# Nanobody design against a NifU C-terminal domain

The target is the NIF system FeS cluster assembly NifU C-terminal domain-containing protein.

Target sequence: MQDKVKDVLDKVRPYLVRDGGNVELVGIEGGTVKVKLVGACAGCPHSQMTLKNGIEKILKQEIPEVTEVVAV

Starting nanobody, numbered sequentially along the chain: QVQLVESGGGLVQAGGSLRLSCAASRRDSITRYDAWFRQAPGKEREFVAKIRLIEPSITYGDSVKGRFTISRDKGKNTVYLQMDSLKPEDTAVYYCAALYYIIRGFVVTLEDYWGQGTQVTVSS

The two are predicted to dock like this:
Amino acid sequence: MQDKVKDVLDKVRPYLVRDGGNVELVGIEGGTVKVKLVGACAGCPHSQMTLKNGIEKILKQEIPEVTEVVAV
Amino acid sequence: QVQLVESGGGLVQAGGSLRLSCAASRRDSITRYDAWFRQAPGKEREFVAKIRLIEPSITYGDSVKGRFTISRDKGKNTVYLQMDSLKPEDTAVYYCAALYYIIRGFVVTLEDYWGQGTQVTVSS
């Protein structure tokens, strides 16, 4: 699962960087993917929620084993 | 707006081969999957092939399995359908379709697009 999660994040990253954000994989525990949100969204709760929800949407669609994404 | 443009259709004798291409006009979208469908006169549209974004899971319709191959150009937003061992029953209008993730301002939406179709005619 970790390799698939990394592959998805690598494909998404250019679009986040275009808009001033980024994402780092921190870890995976069961179906929970832990990420660190960086850049334009790091200091704003609304931007963090929007980015986390977008990443979660893609990961759940592409990797059925993913149940949630949390920002750390 | 994304536009899908099919090419490579035409007339071919049974046993022959054709390669269809589906090019997207927009290159800043993430493809969730690309697919081919076909519709013969008087019939309902039939699923032909699908390829996903991650760890490509490729699925074929039963009638084309082993004869058709779907692939994707990693450097371009282009999907291919290689059709070998063609039969008269493969005669149809072939449509490409794509489901995209659109990422804008960290918001992700899903949008589906269809081409206008390309005619494939297989003579006996």

All structures and binding outcomes here are computed from modelled interfaces, not measured.

## The CDR1 and CDR3 contacts

The binder's I30, in CDR1, rests on target V12 and Y15, and its V108, in CDR3, on target G54 and I58. Is the I30D, V108M variant a poorer binder than the starting design?

Yes, it is predicted to be poorer, and no reliable pose emerges. A charge against hydrophobic residues or a longer side chain against a helix could each be responsible.

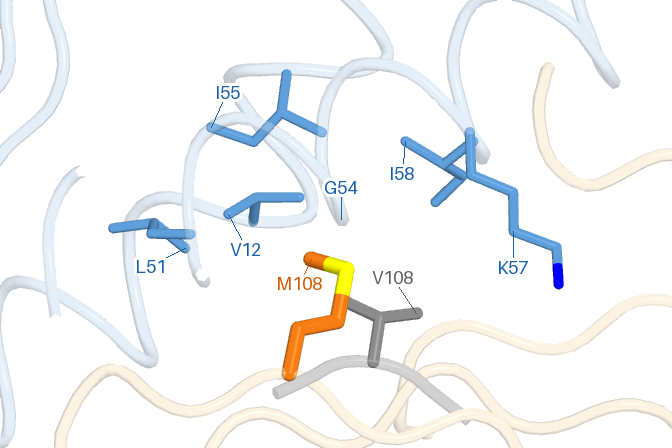
V108M near target G54 and I58, with the old side chain gray, the new one orange and target residues blue. Only one of the repeated predictions is pictured each time, with dashes for its possible hydrogen bonds; only those that persist from model to model count as bonds in the text.

The binder's F106, in CDR3, packs against target L16, D19, G21, C41 and L51. Does F106G tend to improve or spoil binding?

It is predicted to spoil it. The binder's placement becomes uncertain, probably because glycine has no side chain to fill this largely hydrophobic pocket.

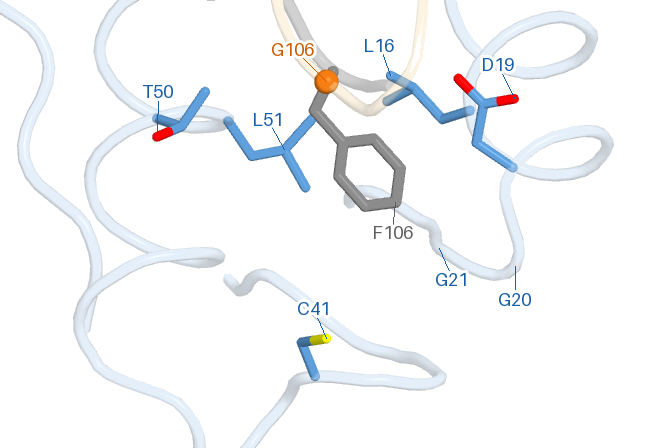
F106G among target L16, D19, C41 and L51.

Y101, also in the binder's CDR3, lies against target I58, Q61 and E62 and hydrogen-bonds to E62. True or false: Y101A would favor binding.

False; it is expected to disfavor binding, and the model settles on no dependable pose. Alanine offers neither a ring nor a hydroxyl, and either loss may matter.

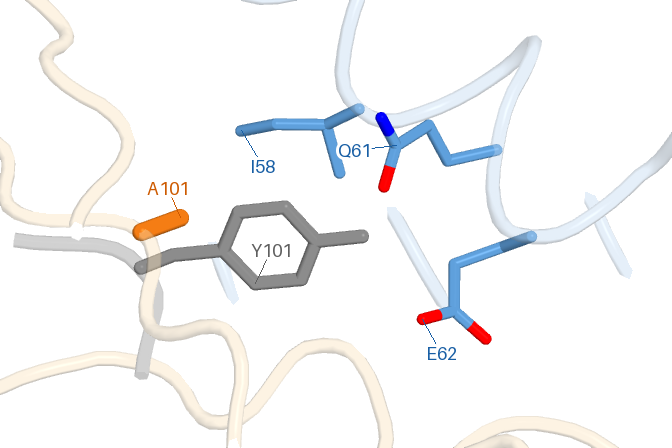
Y101A beside target I58, Q61 and E62.

## CDR2 and the surface around target E62

The binder's I54, in CDR2, contacts target D7, V8, K11 and E62, while its V107, in CDR3, contacts target T50. Is I54L with V107R a favorable change?

Yes, it is predicted to be favorable, and this variant becomes the working design, the base for further edits. L54 packs on target D7 and V8, and R107 still meets T50. The binder's R32 stops packing on target Q61 and hydrogen-bonds to its backbone. Leucine may fit the helical surface better, but neither edit is tested alone.

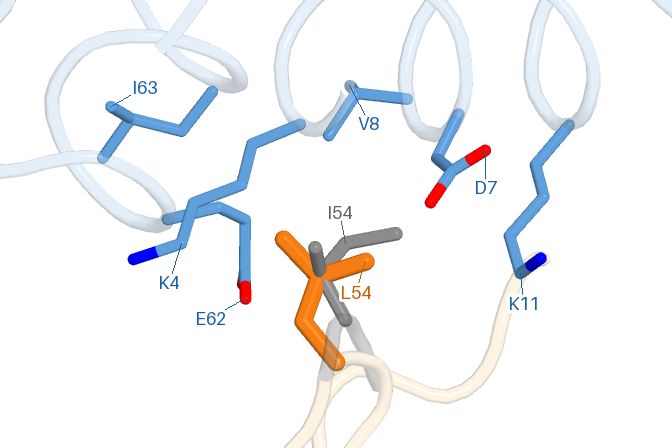
I54L near target D7, V8, K11 and E62.

The binder's R32, in CDR1, bonds to the backbone of target Q61 and forms a salt bridge with E62. Its L53, in CDR2, packs on target K11 and E62, and Y101 hydrogen-bonds to E62. Would a variant with R32L, L53K and Y101F bind about as well as the working design?

No, it is predicted to bind far worse, with no trustworthy pose. Two polar partners of target E62 disappear and a lysine arrives near target K11, so several causes are plausible.

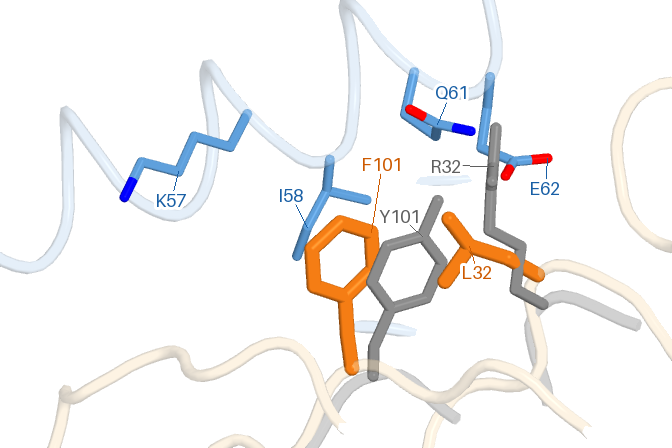
Y101F and R32L near target I58, Q61 and E62.

R32S alone shortens the binder side chain that reaches target Q61 and E62. Is this variant a poorer binder than the working design?

No, it is predicted to be a better one, and R32S is carried forward. Serine hydrogen-bonds to target E62, and the binder's L54 now packs there too, although R107 eases off target T50. A compact hydrogen-bond donor may let the neighboring loop settle closer.

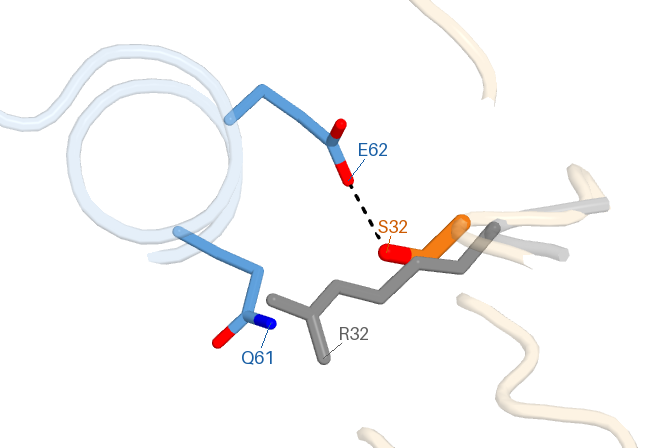
R32S beside target Q61 and E62.

In the working design, binder D28 in CDR1 only grazes target Y15 and R18, and R107 only grazes target T50. Do D28V and R107L together improve or spoil binding?

They seem to do neither in the prediction, so the working design stays. V28 hardly reaches target Y15, while L107 packs on T50 and binder S29 on Y15. These peripheral contacts probably contribute little.

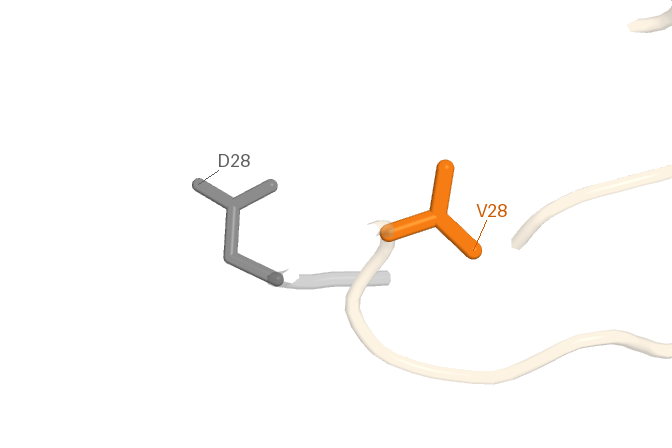
D28V, with the old binder laid onto the new pose and no target residue close enough to draw.

The binder's S32 hydrogen-bonds to target E62. True or false: S32N would favor binding.

False; it is predicted to disfavor binding greatly. N32 only brushes target Q61 and E62, and binder V108 loses its backbone hydrogen bond to target K57. New contacts from binder R52 and I103 do not compensate. Both serine and the much longer arginine can bond to E62, so asparagine's geometry is a likelier problem than its size.

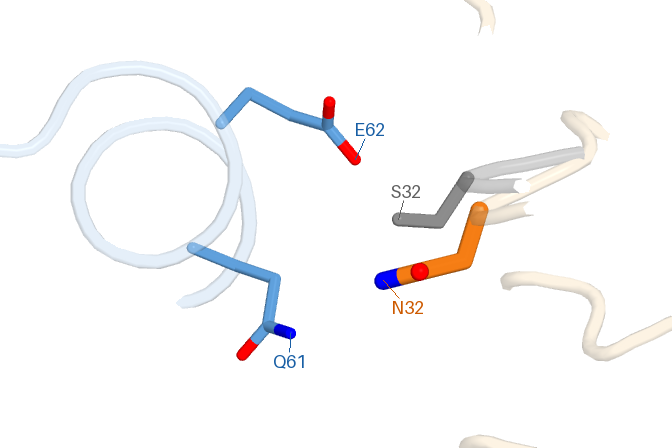
S32N beside target Q61 and E62.

The binder's L54 now nestles among target K4, D7, V8, E62 and I63. Is L54K a favorable change?

No, it is predicted to be highly unfavorable. Lysine keeps only faint contact with target K4 and E62, though the binder gains contacts elsewhere. Despite its charged rim, this site appears to need a hydrophobic side chain against target V8 and I63.

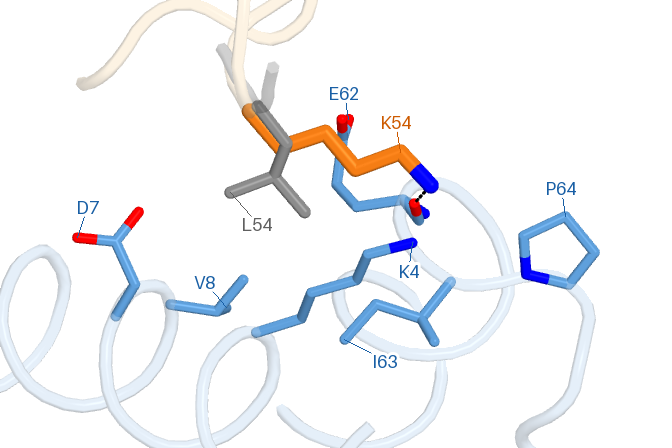
L54K near target K4, V8, E62 and I63.

## CDR3 and the surface around target Y15

Binder S29, in CDR1, makes a backbone hydrogen bond with target Y15, F106 fills its pocket, and L110, in CDR3, leans on target K57 and Q61. Would a variant with S29G, F106G and L110A bind about as well as the working design?

No, it is predicted to bind worse. G29 keeps the bond, but G106 and A110 scarcely meet the target. Binder L54 also loses target I63, and V108 its bond to target K57. The emptied pocket is a likely contributor, since F106G also fares worse alone.

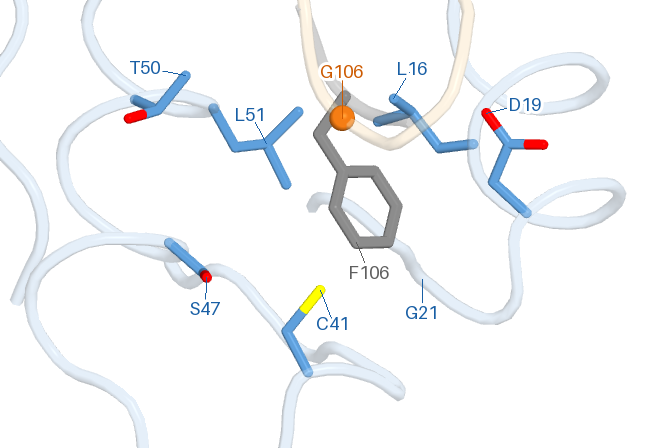
F106G near target L16, C41, T50 and L51.

In the binder's CDR3, I103 packs on target Y15 and makes a backbone hydrogen bond with R18, F106 occupies the pocket, and R107 skims target T50. Is the I103H, F106L, R107I variant a poorer binder?

Yes, it is predicted to be much poorer. H103 retains target Y15 but loses the R18 bond, L106 packs on target S47 and T50 instead of the pocket, and I107 hardly engages. Backbone bonds from binder S29 to target Y15 and binder G105 to target D19 also go. The loop seems to be displaced, though no single edit can be blamed.

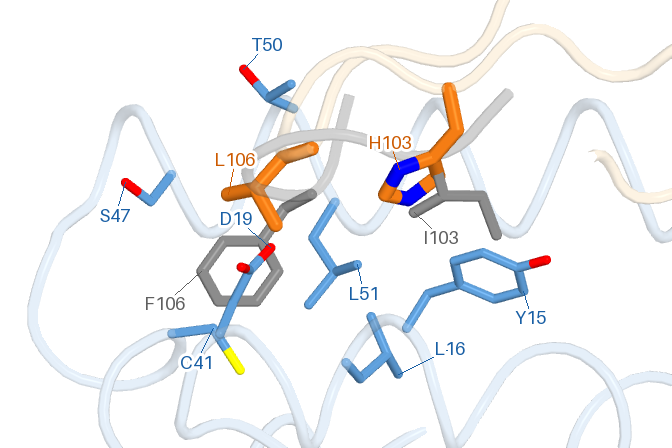
F106L and I103H near target Y15, L16, S47 and T50.

The binder's S29 holds target Y15 through a backbone hydrogen bond. Does S29F tend to improve or spoil binding?

The prediction suggests neither, and the edit is not kept. F29 preserves the bond, and binder D28 adds another to Y15. A contact made through the backbone probably depends little on the side chain.

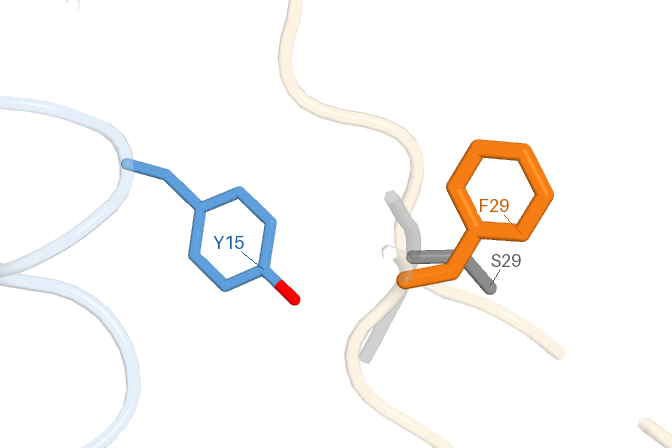
S29F beside target Y15.

The binder's V108 sits against target G54 and I58, with a backbone hydrogen bond to K57. True or false: V108L would favor binding.

False; it is expected to disfavor binding. L108 packs on all three target residues but loses the hydrogen bond. Glycine lets a partner come close to a helix, and a side chain longer than valine may hold the loop too far away.

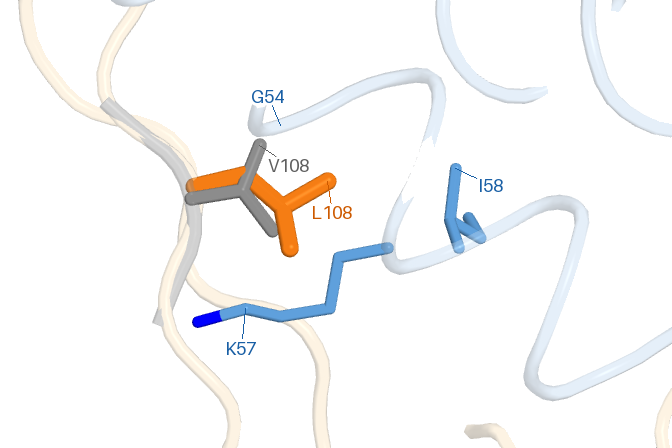
V108L against target G54, K57 and I58.

Binder L54 covers target V8 and I63, Y101 bonds to target E62, and I103 rests on target Y15. Is the combination of L54W, Y101L and I103L favorable?

No, it is predicted to be very unfavorable, and the pose can no longer be assigned with confidence. Tryptophan may crowd its site and L101 lacks tyrosine's hydroxyl, but the effects cannot be separated.

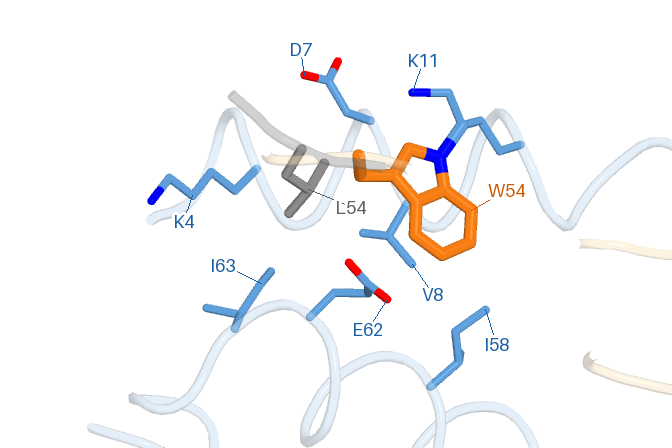
L54W near target V8, K11, E62 and I63.

The binder's F106 still contacts target L16, D19, G21, C41 and L51. Would F106G alone, made in the current working design, leave binding about equal?

No, the variant is predicted to bind worse. G106 only brushes target D19, T50, L51 and G54. Binder R107 gains packing on T50, but this apparently cannot replace a ring in the pocket.

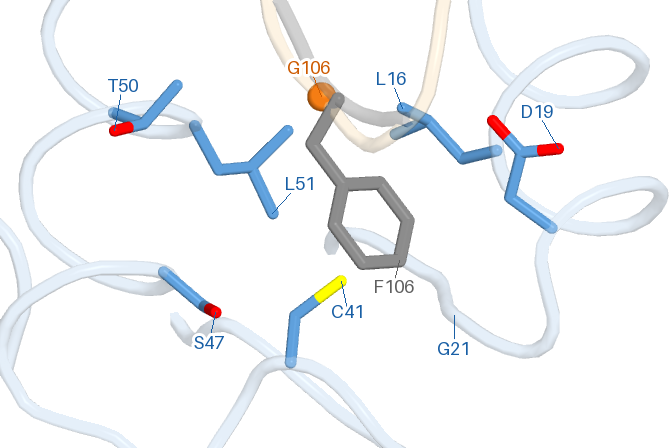
F106G near target L16, D19, C41 and L51.

## The rim and pockets of the interface

The binder's L110 packs on target K57 and Q61. Is the L110V variant a poorer binder than the working design?

No, it is predicted to be better, and L110V is kept. Valine retains target K57 and gives up Q61, while binder I103 gains packing on target V12. The smaller side chain may let CDR3 seat more comfortably.

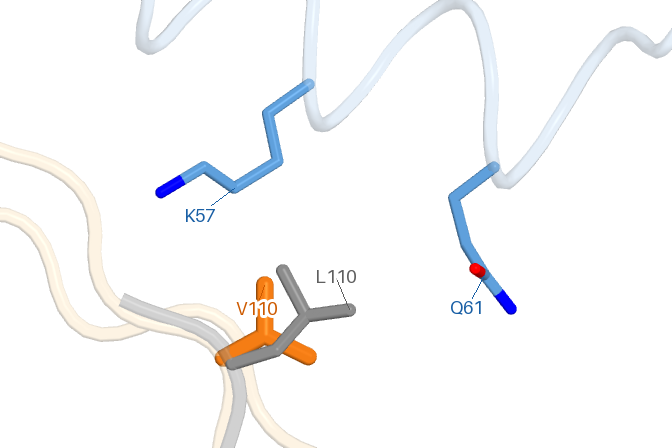
L110V beside target K57 and Q61.

Binder D34, in CDR1, has no stable target contact. Its E55, in CDR2, just reaches target K4, and its L99, in CDR3, just reaches target Q61. Do D34N, E55V and L99N together improve or spoil binding?

They are predicted to improve it, and all three join the working design. N34 still makes no lasting contact, V55 packs on target K4, and N99 hydrogen-bonds to target Q61, as binder S32 and Y101 now do. Binder L54 trades target K4 for K11, and L53 loses its packing. The polar network around Q61 may explain the gain, though no edit is isolated.

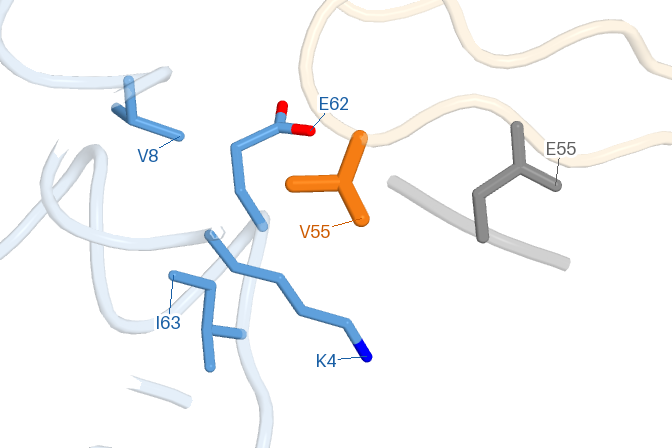
E55V near target K4 and V8, with the old binder laid onto the new pose.

Binder S29 bonds to target Y15, and F106 packs on target L16, D19, G21, C41, S47 and L51. True or false: S29A with F106R would favor binding.

False; the pair is predicted to disfavor it. A29 keeps its backbone bond. R106 hydrogen-bonds to the backbone of target D19 and packs on C41, S47 and L51, but misses L16 and G21. Since position 29 tolerates even phenylalanine, a charged chain in the pocket is the likelier cause.

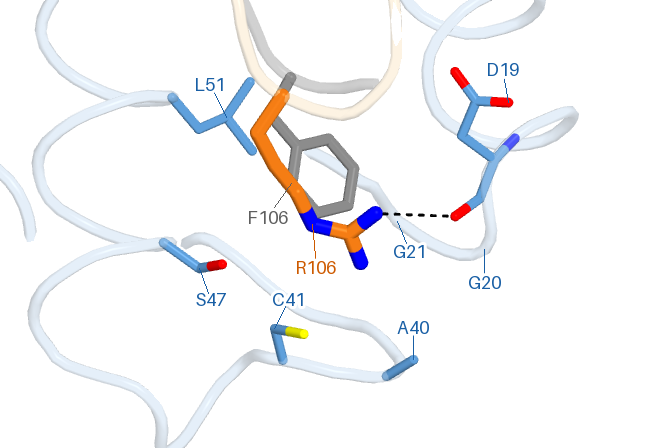
F106R near target D19, C41, S47 and L51.

The binder's L54 packs on target V8, K11 and E62. Is L54P a favorable change?

No, it is predicted to be unfavorable. Proline contacts only target E62. It is probably too short to reach V8 and may also constrain the loop.

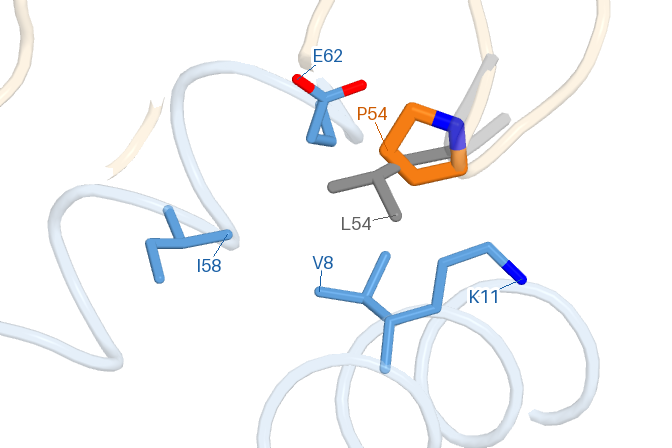
L54P near target V8, K11 and E62.

## What this target wants from a binder

The best design carries R32S, D34N, I54L, E55V, L99N, V107R and L110V. It has a confidently modelled interface and is predicted to bind far better than the start.

Final sequence: QVQLVESGGGLVQAGGSLRLSCAASRRDSITSYNAWFRQAPGKEREFVAKIRLLVPSITYGDSVKGRFTISRDKGKNTVYLQMDSLKPEDTAVYYCAANYYIIRGFRVTVEDYWGQGTQVTVSS

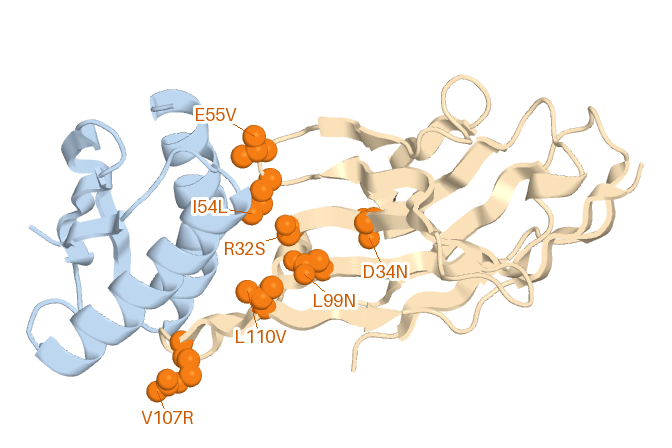
The final complex, with the target pale blue, the binder pale orange and side chains that differ from the start as orange spheres.

The predictions favor hydrophobic side chains of the right size at three binder positions: phenylalanine at 106 in the pocket of target L16, C41 and L51, leucine at 54 against target V8, and valine at 108 against target G54 and I58. Binder I30 and I103 cover target Y15, though neither is tested alone.

Around target Q61 and E62, the predictions favor hydrogen-bonding partners: serine at binder position 32, tyrosine at 101 and, with less direct evidence, asparagine at 99. Valine suits binder position 110, while 28, 29 and 107 appear more forgiving.

They argue against emptying the pocket or probably placing a charge in it, and against lysine or proline at binder position 54, asparagine at 32, alanine at 101 and leucine at 108.